Heme NO binding protein, from Bacillota

Target sequence: MGDNTYLHKDFHVSMDIALAYIDRRYKKEGVTEYLNRFADSYHKDLINKISQEGLSPFKAYLENIFKAEECSDALSIIESKDTLHVKISKGFYVYTIIGYSQLVLEKVYGTIIQKAGYRFELLNFDNQTGAAEFKVYR

Starting binder sequence: MDPFTAFFEFTYELLRAARRRRGIPPGPRDIDPEARERLVRILEEAMERAKNPDEALAELRRR

The predicted pose of the binder on its target:
């Protein structure tokens, strides 16, 4: 289940539906809390692996997501010592939850990275295309 | 299982089951607003019946 969920094409549509429910019942504050806690609980093994092995597991995590979404050509990662510079040329989140797409980056990826002992910095986000640029570093 | 993970997995399995019943392959990134609303309502009803997300997921998988 775990690895296949992120390799599965339906992950982000499922998150869109889950967030719609959370927003309806608990509003934007609930969405923020849900995403933060989801990242911590759902990605516990990934967080541990990054802590132990460095950033390669996170790079692979992103590559697998974009491969599963058939968007590998949208992802560019420049890796150096304890640093990833990530560019996403277009977002596959752009549809229903575009207003939350930046929040998902910050609260899911940001939480994974921060819990693993690194810093996450969003450098740019285009709320019309979902394009984004961020850095991970120590 | 943690409730936040369980809730996501329940939602994921709900979507997968709905798509399988309609013969829709995995992967359409956009979803028309009526289909989305129907799935959210199914999710609402399921969460009202279940005592927790783990129980809801188990019942869904038995189908």
């Amino acid at each position: 289940m775990g690895d296949n969920t992120y390799l599965h094409k339906d992950f982000h549509v499922s998150m869109d539906i889950a967030l719609a429910y959370i927003d309806r019942r608990y509003k934007k504050e609930g969405v923020t809390e849900y995403l933060n806690r989801f990242a911590d609980s759902y990605h516990k093994d990934l967080i541990n692996k990054i802590s132990q092995e460095g950033l390669s597991p996170f790079k692979a995590y992103l590559e697998n997501i974009f491969k599963a979404e058939e968007c590998s050509d949208a992802l560019s990662i420049i890796e150096s010592k304890d640093t990833l510079h990530v560019k996403i040329s277009k977002g596959f989140y752009v549809y229903t939850i575009i207003g939350y797409s930046q929040l998902v980056l910050e609260k899911v990826y940001g939480t994974i990275i921060q819990k693993a002992g690194y810093r996450f910095e969003l450098l740019n986000f285009d709320n019309q295309t979902g394009a984004a640029e961020f850095k991970v570093y120590r | 299982m943690d409730p936040f993970t369980a809730f996501f997995e329940f939602t994921y399995e709900l979507l997968r089951a709905a798509r399988r019943r309609r013969g829709i392959p995995p992967g359409p990134r956009d979803i028309d607003p009526e289909a989305r609303e129907r799935l959210v309502r199914i999710l609402e009803e399921a969460m009202e019946r279940a005592k927790n997300p783990d129980e809801a997921l188990a019942e869904l998988r038995r189908r």

Nothing here is measured in a laboratory: the structures are computed, and each effect is called from a structure prediction model's own scoring of the interface.

### Variant 1: positions 2 and 37

The Asp2 to Glu and Glu37 to Arg changes are predicted to hurt binding, by a wide margin. In the parent, the best design so far, binder Asp2 lies in the loop before helix 1 and hydrogen-bonds to target Ser41, while Glu37 on helix 2 forms a salt bridge with target Arg24. The variant's pose is too uncertain to show new contacts. Arg37 would probably repel Arg24, though the two changes are not separated. The parent stays.

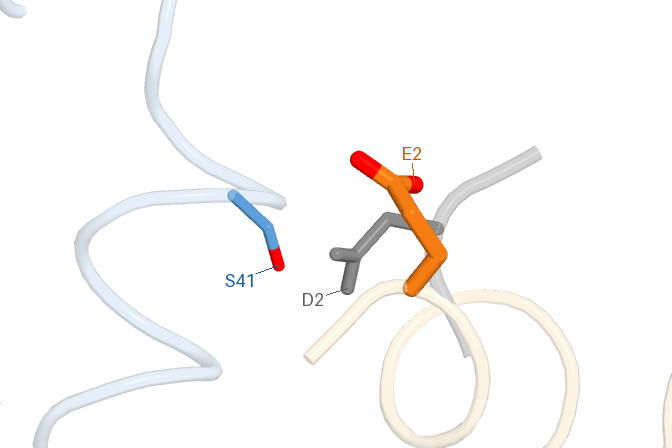
Asp2 to Glu near target Ser41, laid onto the earlier design's pose, with the old side chain gray, the new one orange and target residues blue. Dashes in these pictures mark polar contacts in a single prediction; some don't hold up in repeat predictions, and the text doesn't count them.

### Variant 2: positions 19 and 36

Once Arg19 to Glu and Arg36 to His are introduced, the binder becomes, by prediction, a much weaker binder. The parent's Arg19, on helix 1, pairs with target Asp10, and its Arg36, on helix 2, pairs with target Asp16. No reliable pose shows what replaces these salt bridges. Glu19 likely sets negative charge against negative charge, but the share of each change is unknown. The parent is kept.

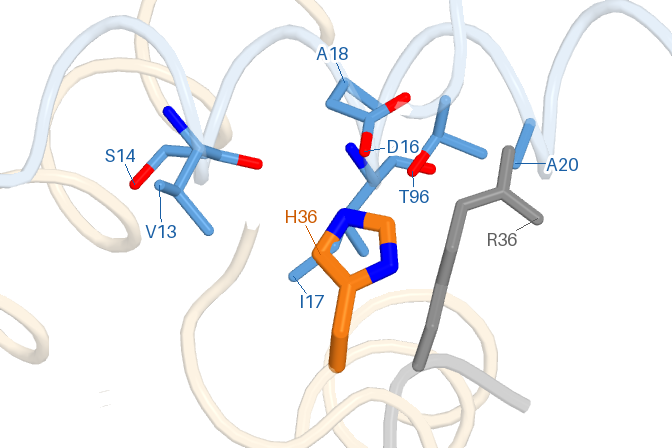
Arg36 to His near target Asp16, Ile17 and Ala20, laid onto the earlier design's pose.

### Variant 3: positions 19 and 36

Arg19 to Asn and Arg36 to Tyr on the binder: predicted binding down vs. the parent. Asn19 holds no lasting contact with the target. Tyr36 does find a place, hydrogen-bonding to the backbone of target Asp16 and packing on Asp16, Ile17, Ala20, Val94, Ile97 and Ile98. Tyr12 loses its hydrogen bond to target His8. The new packing perhaps fails to repay two lost salt bridges. The parent remains.

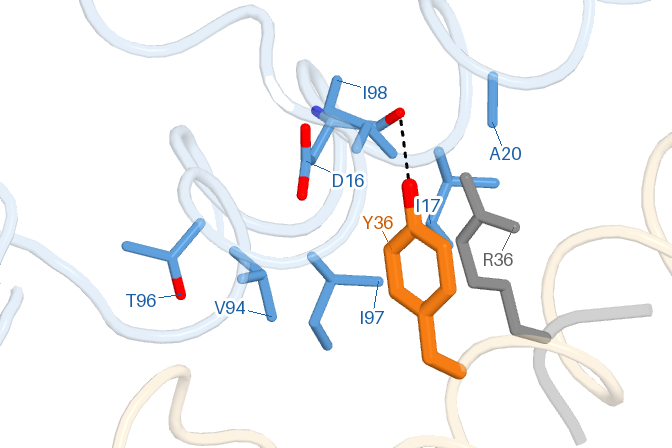
Arg36 to Tyr beside target Asp16, Ile17, Ala20, Val94, Ile97 and Ile98.

### Variant 4: positions 16, 31 and 40

The binding call for Arg16 to Leu, Ile31 to Ser and Val40 to Leu against the target is a computed loss. On helix 1, Arg16 packs on target His8 and Asp10 and pairs with Asp10; Leu16 only grazes them. Ser31, in the loop after helix 1, gives up Ile31's slight touch on Val13 and Ile17. Leu40, on helix 2, keeps Tyr21 and adds Ala20 and Arg24. An uncharged Leu16 cannot pair with Asp10, a possible reason for the loss. The parent carries on.

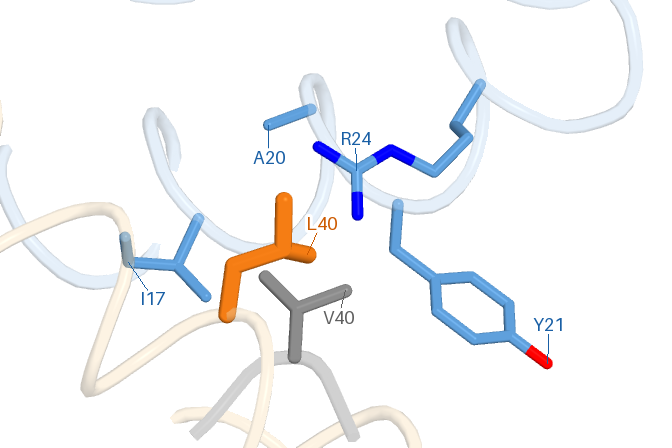
Val40 to Leu near target Ile17, Ala20, Tyr21 and Arg24.

### Variant 5: positions 4, 16 and 39

It is through Phe4 to Leu, Arg16 to Met and Leu39 to Lys that the binder is modified, and its predicted affinity for the target falls sharply. Phe4, early in helix 1, packs on target Tyr34 and Arg37, and its backbone hydrogen-bonds to Tyr34. Arg16 pairs with Asp10, and Leu39 on helix 2 packs on Ile17. The model gives no trustworthy new pose. Lys39 probably suits nonpolar Ile17 poorly, but any of the three could matter. The parent holds.

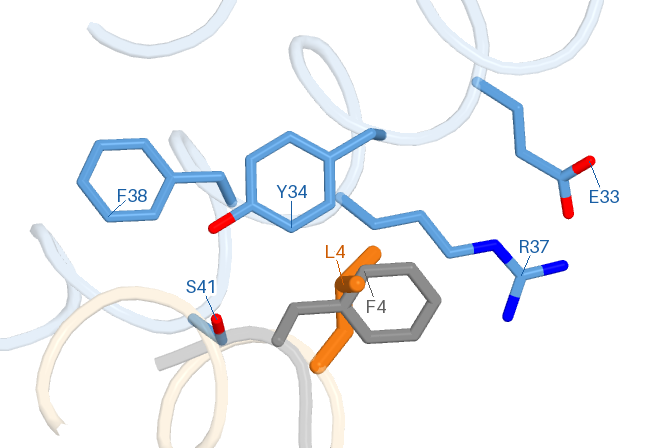
Phe4 to Leu near target Glu33, Tyr34 and Arg37, laid onto the earlier design's pose.

### Variant 6: positions 4, 5 and 10

Versus the parent, the Phe4 to Tyr, Thr5 to Val and Phe10 to Leu variant is probably the stronger binder, by prediction. Tyr4 keeps Phe4's contacts with target Tyr34 and Arg37 and adds a hydrogen bond to Glu33. Val5 trades Thr5's hydrogen bond to Ser41 for packing on Phe38, Ser41 and Tyr42. Position 10, also on helix 1, has no steady target contact before or after. Nonpolar Val5 may suit the aromatic neighbors, though credit cannot be divided. This variant becomes the parent.

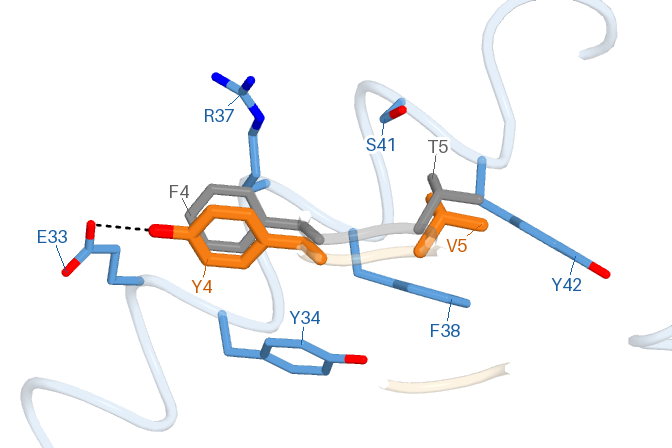
Phe4 to Tyr and Thr5 to Val near target Glu33, Tyr34, Phe38 and Tyr42.

### Variant 7: positions 8, 29 and 47

The Phe8 to Ala, Arg29 to Pro and Met47 to Leu changes are predicted to hurt binding greatly. Phe8, on helix 1, packs on target Phe11, Ser14, Met15 and Phe38; Ala8 reaches only Phe38. Pro29, in the loop, keeps a slight touch on Val13, and Leu47, on helix 2, still packs on Tyr21. Tyr4's backbone hydrogen bond to Tyr34 disappears. Ala8 is probably too small to fill Phe8's place. The parent stays.

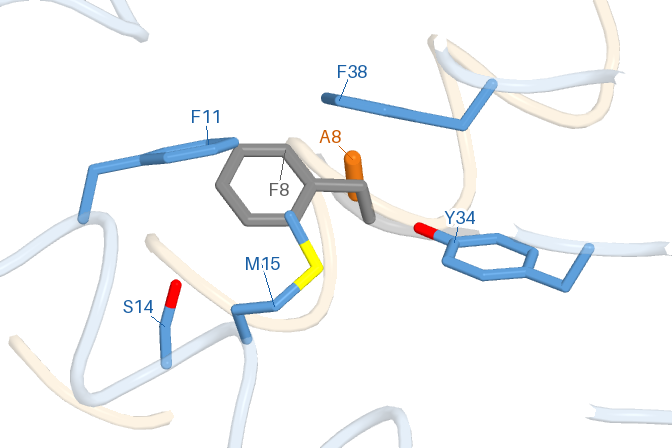
Phe8 to Ala near target Phe11, Ser14, Met15 and Phe38.

### Variant 8: positions 8, 12 and 28

Once Phe8 to His, Tyr12 to Leu and Pro28 to Phe are introduced, the binder becomes a far weaker binder in the prediction. His8 hydrogen-bonds to target Ser14 and packs on Phe11, Met15 and Phe38. Leu12, on helix 1, loses Tyr12's hydrogen bond and packing at His8. Phe28, in the loop, leaves Glu70 for a faint touch on Asp10. Leu12's lack of a polar group may contribute, but the changes are not separated. The parent is retained.

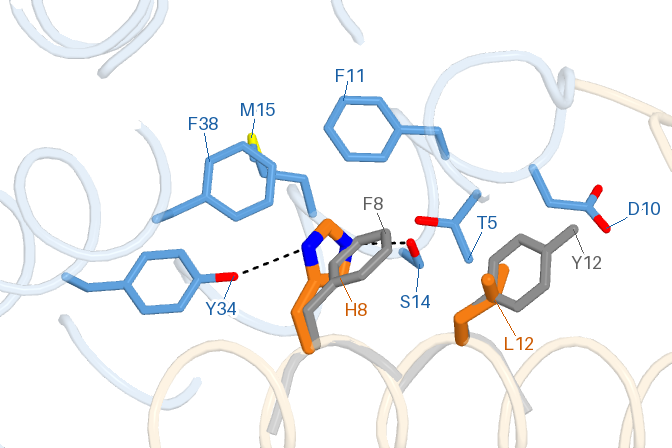
Phe8 to His and Tyr12 to Leu near target Asp10, Phe11, Ser14 and Phe38.

### Variant 9: positions 5, 37 and 47

Val5 to Ile, Glu37 to Gln and Met47 to Val on the binder: predicted binding far down vs. the parent. Ile5 packs on target Ser41 and Tyr42 but no longer on Phe38. Gln37 has no lasting contact where Glu37 paired with Arg24, and Val47 just brushes Tyr21. Gln37's missing charge is one likely factor among three. The parent is unchanged.

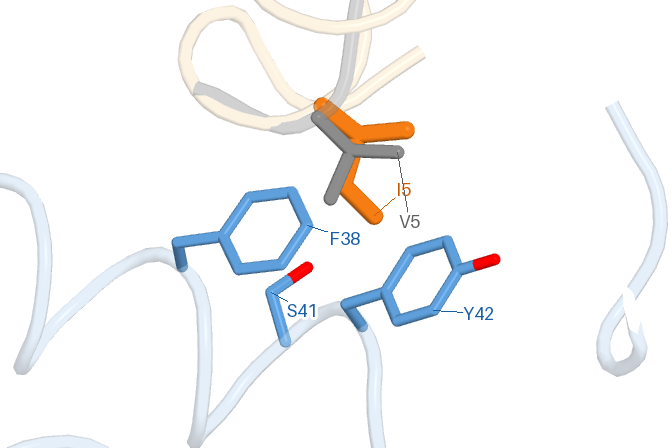
Val5 to Ile near target Phe38, Ser41 and Tyr42.

### Variant 10: positions 5 and 8

The binding call for Val5 to Pro and Phe8 to Val against the target is a large predicted loss. Both positions face the target from helix 1, Val5 against Phe38, Ser41 and Tyr42, and Phe8 against Phe11, Ser14, Met15 and Phe38. The new pose is too doubtful to read. Val8 is smaller than Phe8 and may leave space unfilled, but Pro5 could equally be at fault. The parent remains.

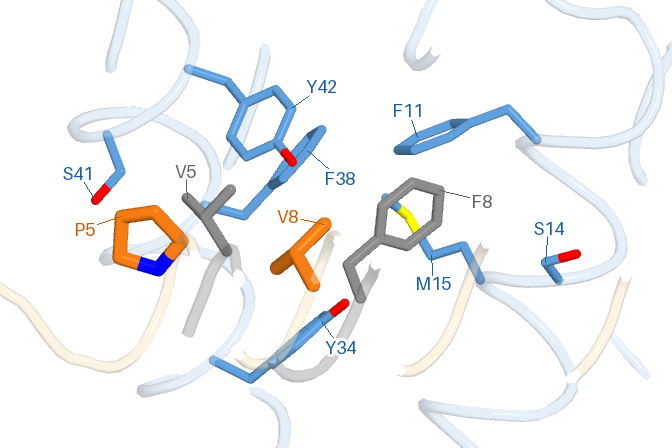
Val5 to Pro and Phe8 to Val near target Phe11, Met15, Phe38 and Tyr42, laid onto the earlier design's pose.

### Variant 11: positions 4 and 11

It is through Tyr4 to His and Thr11 to Val that the binder is modified, and its predicted affinity for the target holds steady. His4 loses the hydrogen bond to target Glu33 but keeps the backbone bond to Tyr34 and the packing on Tyr34 and Arg37, adding Phe38. Val11, further along helix 1, still packs on Ser14, Ile17 and Ala18. The largely preserved contacts fit the even result. The variant is not carried forward.

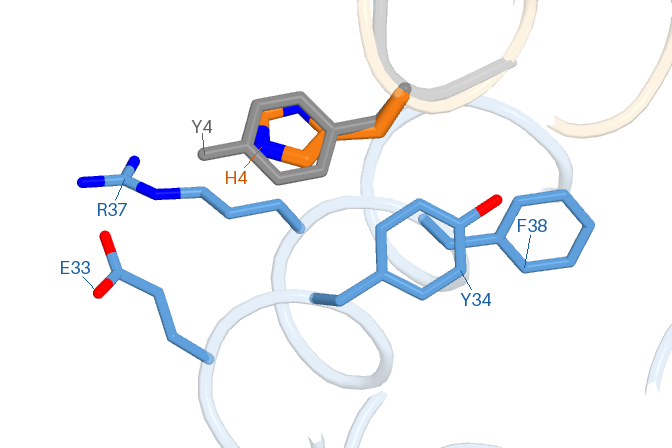
Tyr4 to His near target Glu33, Tyr34, Arg37 and Phe38.

### Variant 12: positions 4 and 39

Versus the parent, the Tyr4 to Phe and Leu39 to Arg variant is probably much the weaker binder, by prediction. Phe4 drops the hydrogen bond to target Glu33 and keeps everything else; His4 lost that same bond without evident cost. Arg39 still packs on Ile17, so the contacts alone do not explain so large a fall. A charged side chain beside nonpolar Ile17 is a plausible cause, not an isolated one. The parent stays.

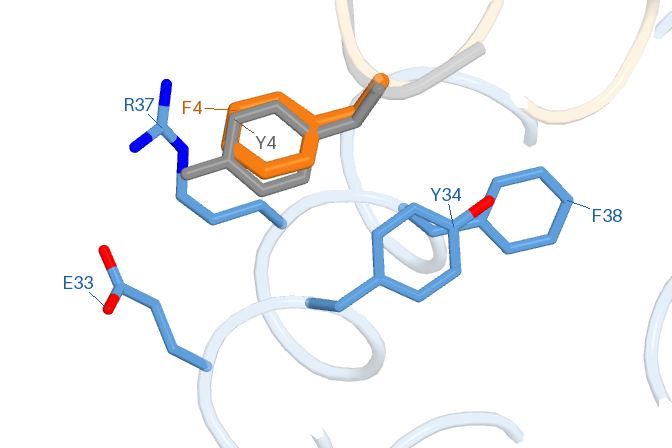
Tyr4 to Phe near target Glu33, Tyr34, Arg37 and Phe38.

### Variant 13: positions 47 and 54

The Met47 to Leu and Asp54 to Gln changes are predicted to help binding. Leu47, on helix 2, packs on target Tyr21 just as Met47 does. Position 54, on helix 3, has no steady target contact with either residue. The listed contacts therefore do not explain the gain, and neither change can claim it. This variant becomes the parent.

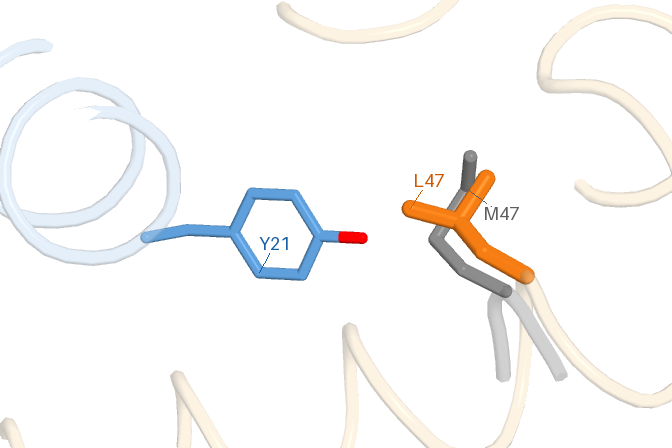
Met47 to Leu against target Tyr21.

### Variant 14: positions 8 and 29

Once Phe8 to Ala and Arg29 to Pro are introduced, the binder becomes a much weaker binder, as modelled. Ala8 again keeps only target Phe38, losing Phe11, Ser14 and Met15. Pro29 touches Val13 as lightly as Arg29 does. Tyr4's backbone hydrogen bond to Tyr34 goes, as does Pro28's packing on Glu69 and Glu70. The lost bulk at position 8 is the likelier cause, though Pro29 is not cleared. The parent is kept.

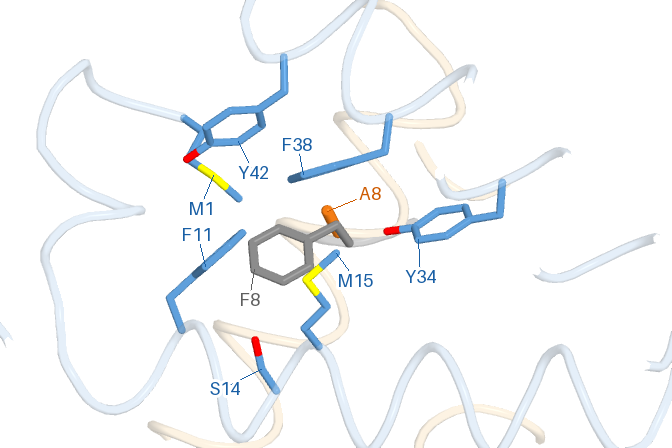
Phe8 to Ala near target Phe11, Ser14, Met15, Phe38 and Tyr42.

### Variant 15: positions 7, 8 and 29

Phe7 to Leu, Phe8 to Ala and Arg29 to Pro on the binder: predicted binding far down vs. the parent. Phe7, on helix 1, packs on target Ala18, Tyr21, Ile22 and Tyr34; Leu7 keeps only Ile22 and Tyr34. Ala8 holds Phe11 and Phe38 but not Ser14 or Met15, and Pro29 merely brushes Tyr93. Two smaller side chains probably fill the surface less well. The parent holds.

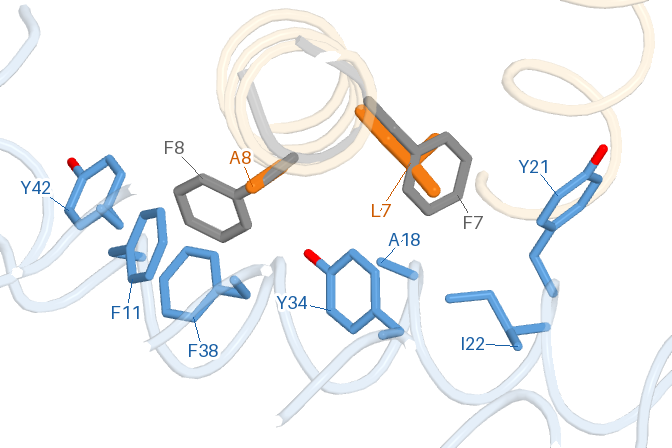
Phe7 to Leu and Phe8 to Ala near target Phe11, Ala18, Tyr21, Ile22 and Phe38.

### Variant 16: positions 8 and 19

The binding call for Phe8 to Ala and Arg19 to Lys against the target is a predicted loss. Lys19 preserves the salt bridge with target Asp10 and also packs on it. Ala8 once more keeps only Phe38, and Tyr4 loses its hydrogen bonds to Glu33 and Tyr34. Since the charge at position 19 survives, the smaller Ala8 is the likelier weakness. The parent remains.

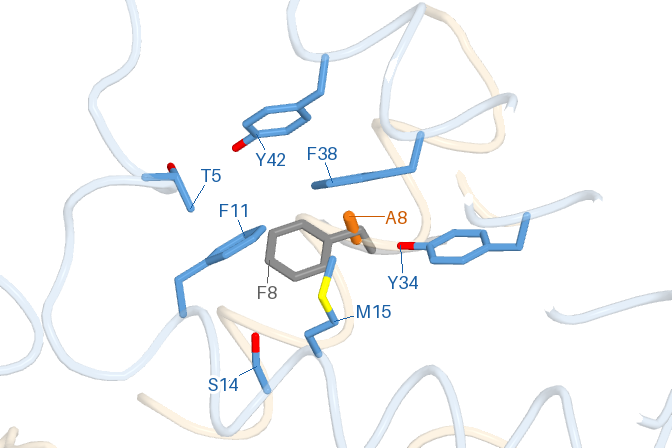
Phe8 to Ala near target Phe11, Ser14, Met15, Tyr34 and Phe38.

### Variant 17: positions 7, 42 and 63

It is through Phe7 to Leu, Ile42 to Glu and Arg63 to Gln that the binder is modified, and its predicted affinity for the target holds steady. Leu7 gives up target Ala18 and Tyr21 but keeps Ile22 and Tyr34. Positions 42, on helix 2, and 63, at the chain's end, have no steady contact before or after. Glu44 loses its salt bridge with Arg24, so the contacts suggest a cost that the prediction does not show. The variant is not carried forward.

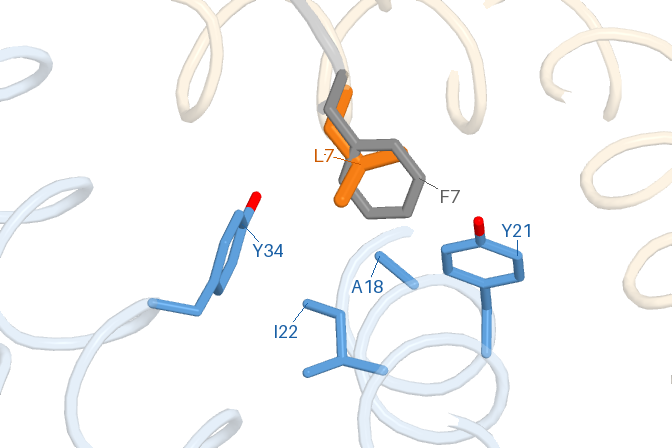
Phe7 to Leu near target Ala18, Tyr21, Ile22 and Tyr34.

### Variant 18: positions 4, 7 and 47

Versus the parent, the Tyr4 to Phe, Phe7 to Leu and Leu47 to Met variant is probably an equally good binder, by prediction. Phe4 loses only the hydrogen bond to target Glu33. Leu7 keeps Tyr21, Ile22 and Tyr34, and Met47 still packs on Tyr21. All three replacements stay nonpolar, which may be why little changes. The parent is left as it was.

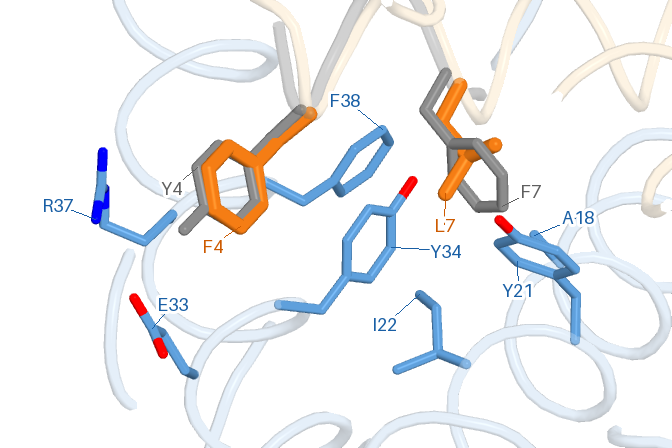
Tyr4 to Phe and Phe7 to Leu near target Ala18, Tyr21, Glu33, Tyr34 and Arg37.

### Variant 19: positions 5, 19 and 44

The Val5 to Glu, Arg19 to Tyr and Glu44 to Arg changes are predicted to hurt binding severely. Val5 packs on target Ser41 and Tyr42, Arg19 pairs with Asp10, and Glu44, on helix 2, pairs with Arg24 and Arg25 while packing on Tyr21. The new pose is not dependable. Arg44 would probably repel the two target arginines, but the changes act together. The parent stands.

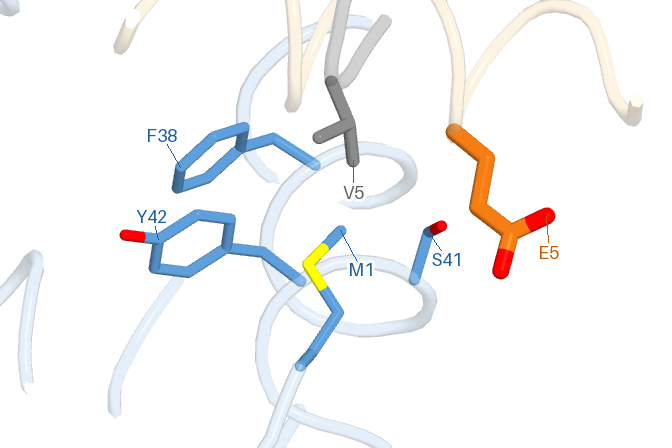
Val5 to Glu near target Phe38, Ser41 and Tyr42, laid onto the earlier design's pose.

### Final design

The best design overall is the variant 13 binder, which differs from the start by Phe4 to Tyr, Thr5 to Val, Phe10 to Leu, Met47 to Leu and Asp54 to Gln. It is predicted to bind far better than the starting design.

Final binder sequence: MDPYVAFFELTYELLRAARRRRGIPPGPRDIDPEARERLVRILEEALERAKNPQEALAELRRR

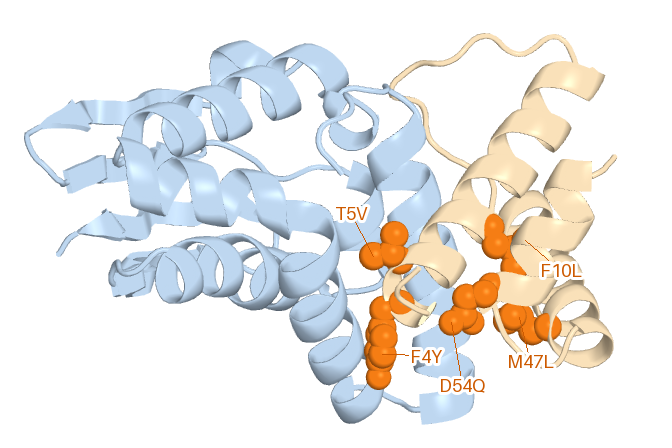
The whole final complex, with the target pale blue, the binder pale orange and the side chains that differ from the start as orange spheres.

### What this target favors

The predictions favor a nonpolar, well-filled helix 1. Position 8 appears to need Phe: Ala, His and Val all come with losses, though never alone. Val at position 5 arrives with a gain, while Ile, Pro and Glu accompany large losses. Position 4 accepts Tyr, Phe or His, so the hydrogen bond to target Glu33 seems optional. Position 7 tolerates Leu when Phe8 is intact.

Charge should complement the target. Binder Arg19 and Arg36 face Asp10 and Asp16, and Glu37 and Glu44 face Arg24, with Glu44 also reaching Arg25. Every variant that removes or reverses one of these charges is predicted to lose, always with another change present. Arg16, beside His8 and Asp10, also looks worth keeping.

On helix 2, Leu39 suits Ile17, and Lys or Arg there is best avoided. Position 47 takes Leu or Met against Tyr21; Val makes less contact. Because most changes were tried together, these are leanings rather than rules.